# Substitutions in a minibinder against a YlbF family regulator

The binder covers a largely helical surface of a YlbF family regulator from a Lachnospiraceae bacterium, where nonpolar side chains lie among polar and charged ones.

Target sequence: MEQTLDRAVEVLIEQLLLTTEYTTYLKMKEKIEDDEECLNKIRRFRQLSDELQNLTDEQRIREAARIEAECDALCDDPRVLDFMQSEIDFVRLYQGIIGRIITEIDIED

Starting minibinder, 77 residues in four helices: SEELEELIRIIEEAQKTADEEARKILEDLKEVAREAFAGPRAKPAKKLMIKYAILMAVSKVLELRLGSDELRKKLFP

The predicted pose of the binder on its target:
Amino acid sequence: MEQTLDRAVEVLIEQLLLTTEYTTYLKMKEKIEDDEECLNKIRRFRQLSDELQNLTDEQRIREAARIEAECDALCDDPRVLDFMQSEIDFVRLYQGIIGRIITEIDIED
Amino acid sequence: SEELEELIRIIEEAQKTADEEARKILEDLKEVAREAFAGPRAKPAKKLMIKYAILMAVSKVLELRLGSDELRKKLFP
């Protein structure tokens, strides 16, 4: 019985790896994987996102102009924009599946 | 907008299983999303950043609920 469940998980992973969203993400990642300048900008993009999640409402209002200006500067680089968009698209797909599992199994806290 | 409505649905689904601290962060992000996506002047870069922030916050909630880091690590090494 555990082998049957393990096999079902393997099939799900195989199907996720075959999606257009994932293959696009891998293509974009390959384009930038040795591009240190681009990777530094992506790292900063993720740091800004993490900062946004941890600010209070008052801090977000106070920091809004800085965050917007930094975000504009990072996304002026089409390498950064294209990679982040591809990652976001795949994460949305992945999270849709996980969310469906949680909802349909009725996992409670 | 259709994109905003989708993001709100994603957030609200995650809030059903989130602890109190995560639920508050997600509620704040809903308001950020409404502001960023409501106007015709919303810049694509800001929308992208806010989408990423939302999805990362949701990811933490969903993955903690299932306790499965194995799938995440395999897909996002």

All structures and binding outcomes here are computed, and none is measured. Each trial modifies the parent sequence, meaning the best design so far, which stays unchanged unless stated. Residues belong to the binder unless labelled as the target's.

## Trial 1

With aspartate in place of Glu3 and phenylalanine in place of Tyr52, predicted binding worsens sharply. Tyr52, on helix 3, lies against target Phe45, Met84 and Ile88 and hydrogen-bonds to target Arg46, whereas Glu3 makes no lasting contact. The variant cannot be placed reliably on the target. Loss of the tyrosine hydroxyl is a plausible cause, though it is not tested alone.

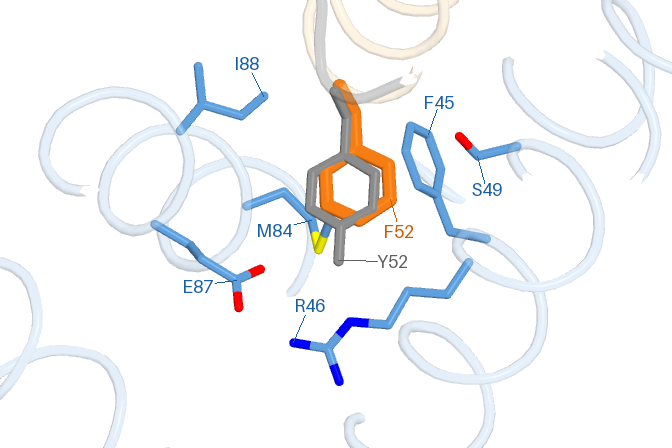
Phenylalanine (orange) in place of Tyr52 (gray), with target Phe45, Arg46, Met84 and Ile88 (blue). Only one of the repeated predictions is pictured each time, with dashes for its possible hydrogen bonds; the text follows the consensus of the predictions, so the two can differ.

## Trial 2

Isoleucine in place of Val32 and methionine in place of Leu62 leave the design a stronger predicted binder. On helix 2, Ile32 keeps target Arg60 and adds target Leu52. On helix 3, Met62 keeps target Gln95 and Ile98 and reaches target Ile102. Either extension of nonpolar contact could explain the gain, and both substitutions enter the parent sequence.

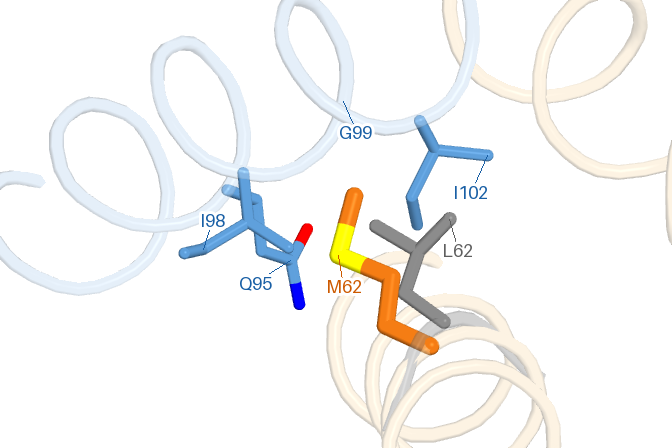
Methionine in place of Leu62, with target Gln95, Ile98, Gly99 and Ile102.

## Trial 3

With lysine in place of Ala45 and phenylalanine in place of Met49, both on helix 3, the modelled interaction is greatly weakened. Lys45 gives up target Cys71 and forms a salt bridge with target Asp76. Phe49 retains the pocket of target Phe45, Leu48, Ser49 and Cys71 and adds target Leu52 and Ile67. However, binder Leu48 loses target Phe45, suggesting that the added bulk displaces the helix.

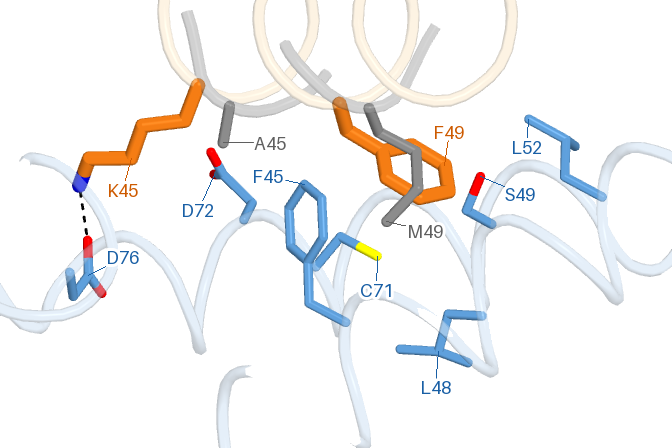
Phenylalanine in place of Met49 and lysine in place of Ala45, with target Phe45, Leu52, Cys71 and Asp76.

## Trial 4

Relative to the parent sequence, alanine in place of Arg65 and proline in place of Glu70 greatly lower predicted affinity. Arg65, on helix 3, hydrogen-bonds to the backbone of target Ile107 and Glu108 and pairs with target Asp109. Alanine trades these for contact with target Ile102. Position 70 contributes little contact, but proline may distort helix 4.

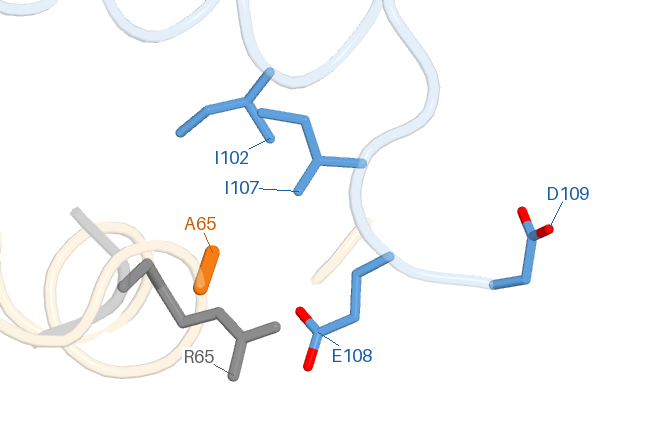
Alanine in place of Arg65, with target Ile102, Ile107, Glu108 and Asp109.

## Trial 5

The variant with leucine in place of Asp28 and glycine in place of Ala53 is expected to bind less tightly. Leu28 removes a like charge near target Asp57 but finds no partner. Gly53 forms backbone hydrogen bonds with target Ser49 and Gln53, while Ile32 loses target Leu52. Glycine's flexibility may destabilize helix 3 enough to outweigh the gains.

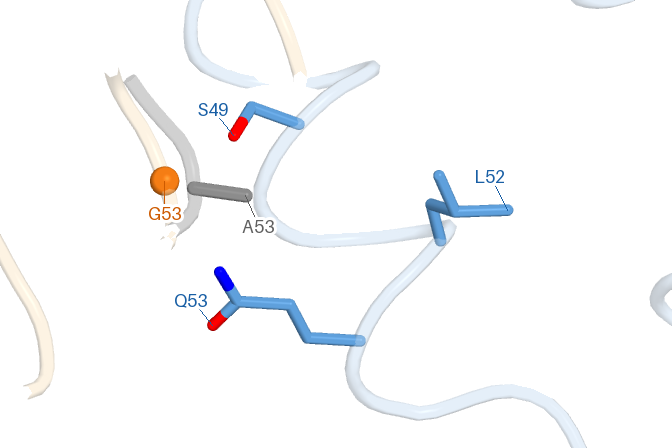
Glycine in place of Ala53, with target Ser49, Leu52 and Gln53.

## Trial 6

Valine in place of Ala53, with glutamate in place of Lys74, seems to hurt predicted binding severely. No dependable complex emerges. Ala53 rests against target Gln53, where a branched side chain may not fit, and Glu74 could place negative charge near target Asp106.

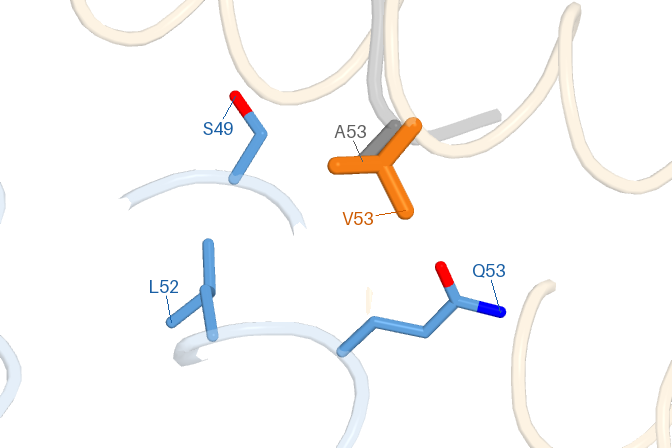
Valine in place of Ala53, with target Ser49, Leu52 and Gln53.

## Trial 7

With glutamine in place of Glu6 and aspartate in place of Glu13, computed binding worsens. Helix 1 loses both the Glu6 salt bridge to target Arg92 and the Glu13 hydrogen bond to target Thr103. Glutamine lacks the charge, and aspartate probably lacks the reach.

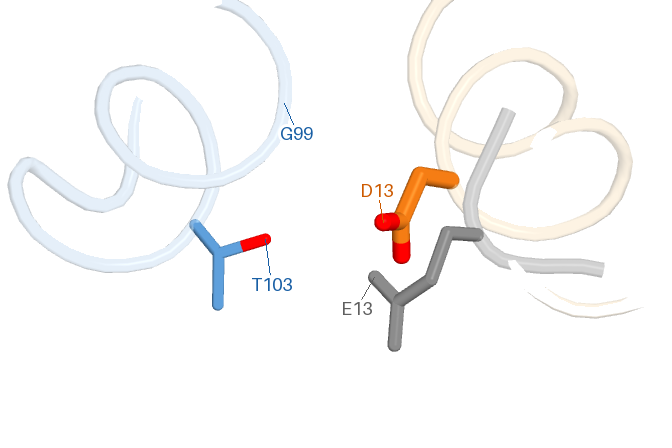
Aspartate in place of Glu13, with target Gly99 and Thr103.

## Trial 8

Glutamate in place of Ala45 and aspartate in place of Ile50 leave a much weaker predicted binder. Its position on the target is unresolved. In the parent sequence, Ala45 sits against target Cys71 and Cys75, and Ile50 grazes target Leu52. Carboxylates probably suit these nonpolar surroundings poorly.

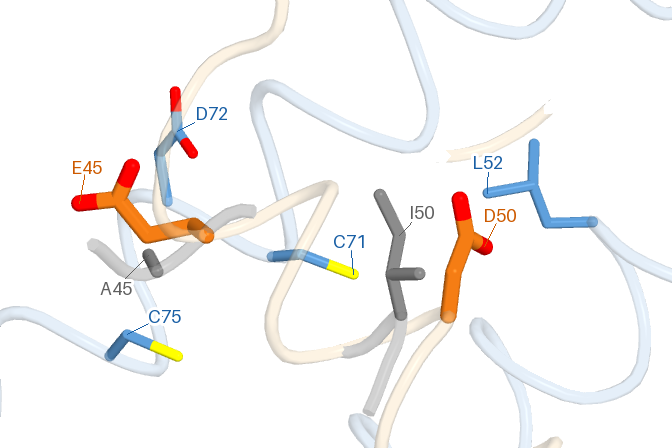
Glutamate in place of Ala45 and aspartate in place of Ile50, with target Leu52, Cys71, Asp72 and Cys75.

## Trial 9

With proline in place of Met62 and arginine in place of Lys74, the modelled interaction is severely weakened. No bound arrangement is convincing. Arginine preserves a peripheral charge, so proline is the likelier cause: it can kink helix 3 and removes the side chain covering target Ile98 and Ile102.

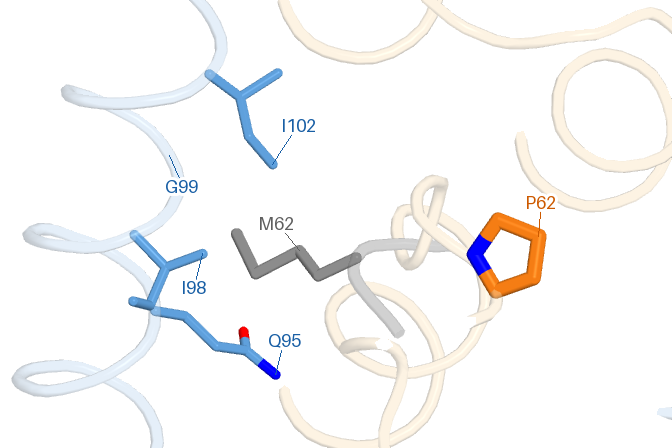
Proline in place of Met62, overlaid on the parent's pose, with target Gln95, Ile98 and Ile102.

## Trial 10

Against the parent sequence, glutamine in place of Ala45 and lysine in place of Glu70 lower predicted affinity. Gln45 hydrogen-bonds to target Asp76 but, like lysine there, loses target Cys71, consistent with a site suited to a small residue. Lys70 makes no stable contact, and Arg65 loses its packing against target Asp109.

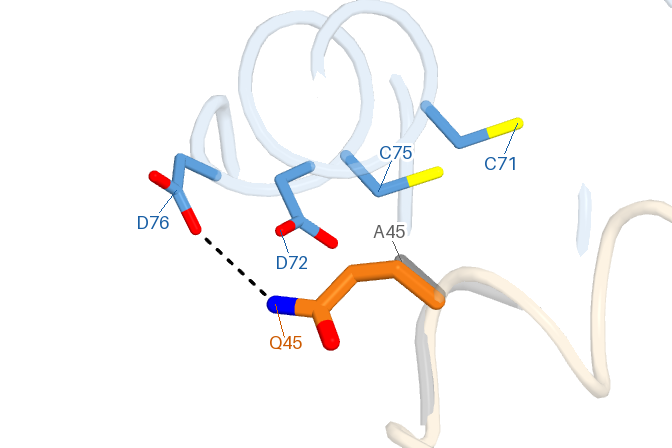
Glutamine in place of Ala45, with target Cys71, Asp72, Cys75 and Asp76.

## Trial 11

The variant with lysine in place of Met56 and tyrosine in place of Leu71 is expected to bind less tightly. On helix 3, position 56 exchanges nonpolar contact with target Val91 for a salt bridge to target Asp50, while position 71 keeps target Ile107. Ile32 loses target Leu52 and Arg60, so the new ion pair may not repay the lost packing.

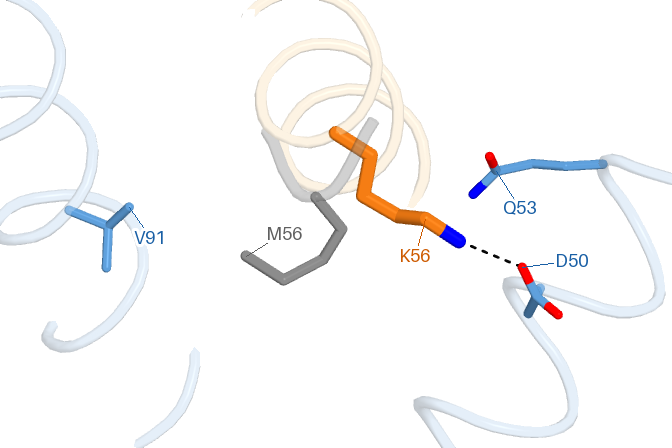
Lysine in place of Met56, with target Asp50, Gln53 and Val91.

## Trial 12

Isoleucine in place of Glu6, with tyrosine in place of Phe76, appears very harmful to predicted binding. The complex cannot be modelled with confidence. Isoleucine cannot pair with target Arg92, and Phe76, in the terminal loop, has no consistent target contact. The contacts do not explain why the loss exceeds that in trial 7.

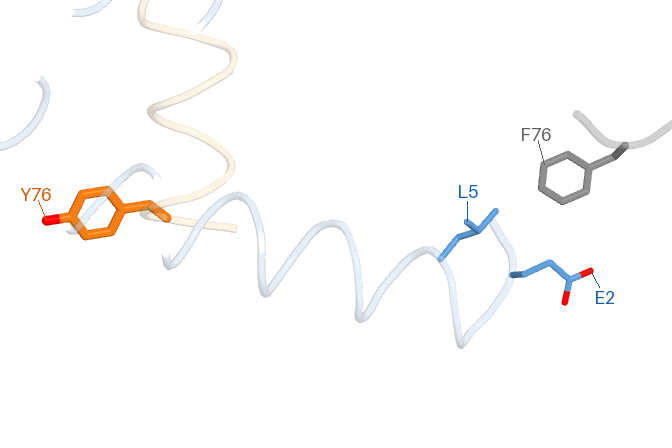
Tyrosine in place of Phe76, overlaid on the parent's pose, with target Glu2 and Leu5.

## Trial 13

With tryptophan in place of both Tyr52 and Leu71, predicted binding worsens. Trp52 retains most of the aromatic packing and adds target Glu87, but lacks the hydrogen bond to target Arg46, again suggesting that the hydroxyl matters. Trp71 leaves target Ile107 and Met56 leaves target Val91, which may also contribute.

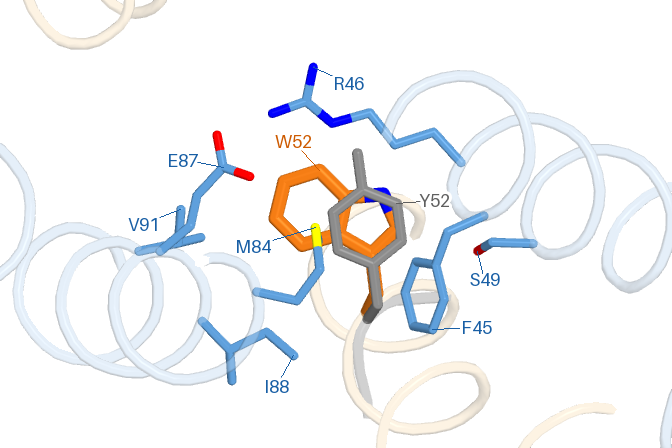
Tryptophan in place of Tyr52, with target Phe45, Arg46, Met84, Glu87 and Ile88.

## Trial 14

Serine in place of Met49 and leucine in place of Lys74 leave a far weaker predicted binder. It adopts no well-defined position. Small, polar serine would probably leave the pocket around target Phe45 and Leu48 underfilled, whereas Lys74 only brushes target Asp106 and Ile107.

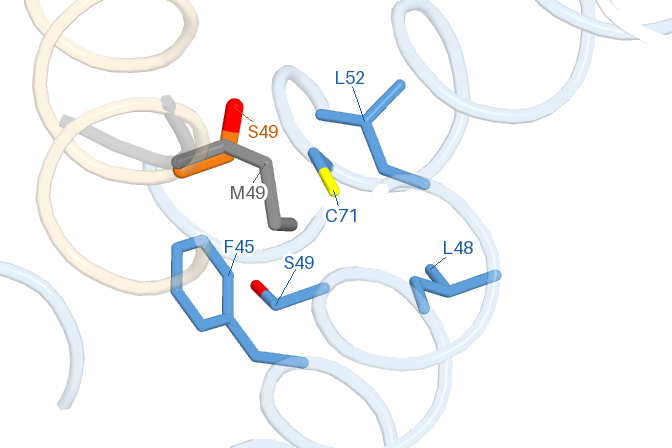
Serine in place of Met49, with target Phe45, Leu48, Ser49, Leu52 and Cys71.

## Trial 15

With threonine in place of Glu6 and aspartate in place of Ile50, the computed interaction is greatly weakened. No reliable placement results. Threonine cannot form the salt bridge to target Arg92. Asp50 recurs from trial 8, and since Ile50 scarcely meets the target, a charge there may disturb the binder's own fold.

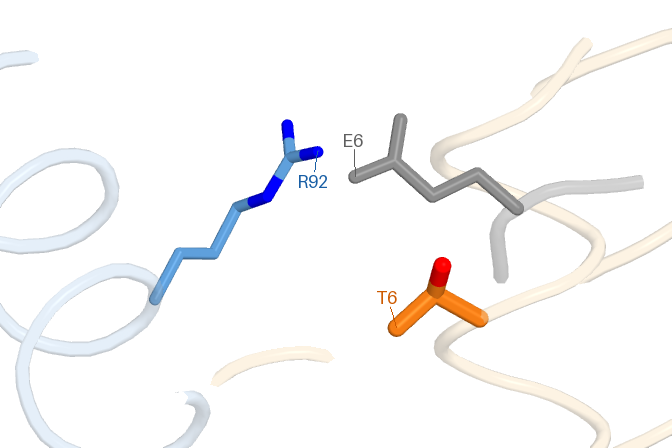
Threonine in place of Glu6, overlaid on the parent's pose, with target Arg92.

## Trial 16

Compared with the parent sequence, phenylalanine in place of Thr17 and lysine in place of Leu48 sharply lower predicted affinity. The variant's contacts are uncertain. Leu48, on helix 3, lies against target Phe45, Gln85 and Ile88, where burying a charge is probably costly. Thr17 only skims target Ile102 and Ile107, though a ring could crowd them.

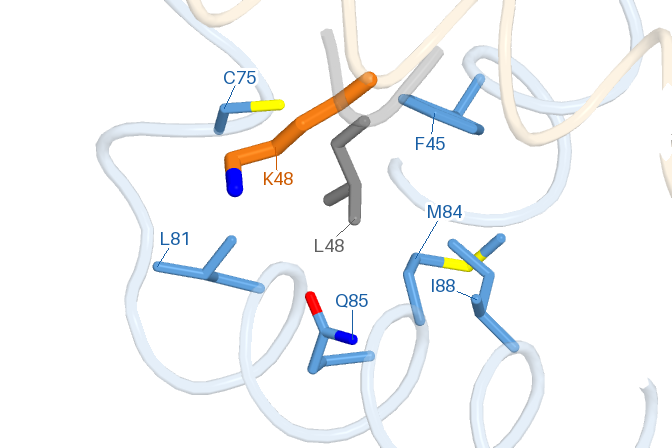
Lysine in place of binder Leu48, with target Phe45, Met84, Gln85 and Ile88.

## Trial 17

The variant with leucine in place of Met49 and methionine in place of Phe76 is expected to bind far more tightly. Leu49 keeps target Phe45, Leu48, Ser49 and Cys71 and adds target Leu52. Phenylalanine also reaches that residue, so leucine's advantage may be its compact shape. Position 76 has no persistent target contact before or after, although its contribution cannot be excluded. Both substitutions are retained.

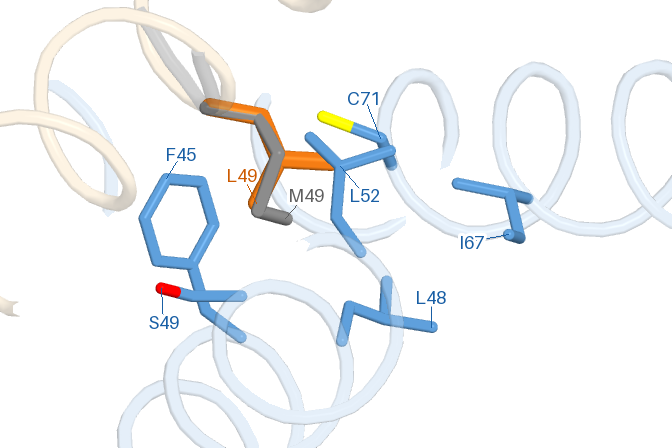
Leucine in place of Met49, with target Phe45, Leu48, Ser49, Leu52 and Cys71.

## Final design and target preferences

The best design carries Ile32, Leu49, Met62 and Met76, and is predicted to bind far better than the starting design, with a confidently modelled interface.

Final sequence: SEELEELIRIIEEAQKTADEEARKILEDLKEIAREAFAGPRAKPAKKLLIKYAILMAVSKVMELRLGSDELRKKLMP

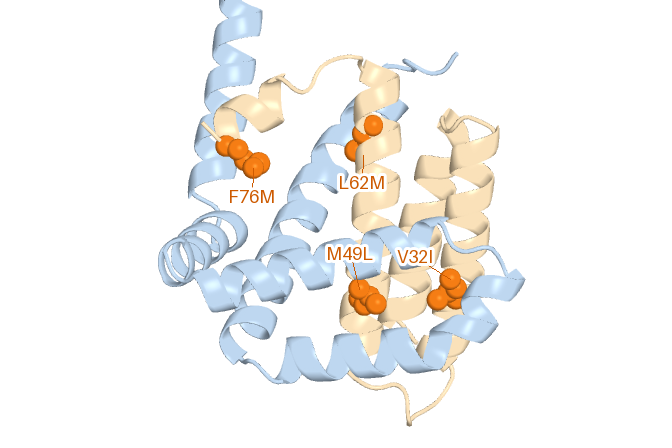
The final complex, with the target pale blue, the binder pale orange and the substituted side chains as orange spheres.

The predictions favor an interface carried by helix 3: small alanines at 45 and 53, leucines at 48 and 49, a hydrogen-bonding tyrosine at 52, and methionines at 56 and 62. Leu55 and Val58 also contact the target but are untested. Around this core, Ile32 extends the nonpolar contact, Arg65 holds the target's terminal loop, and glutamates are favored at 6 and 13, although the Glu6 salt bridge is absent from the final model.

Because substitutions come in pairs, these preferences remain inferences. The predictions disfavor charges at 45, 48, 50 and 56, oversized or undersized residues in close-fitting sites, proline or glycine within the helices, and new polar contacts gained at the expense of nonpolar packing.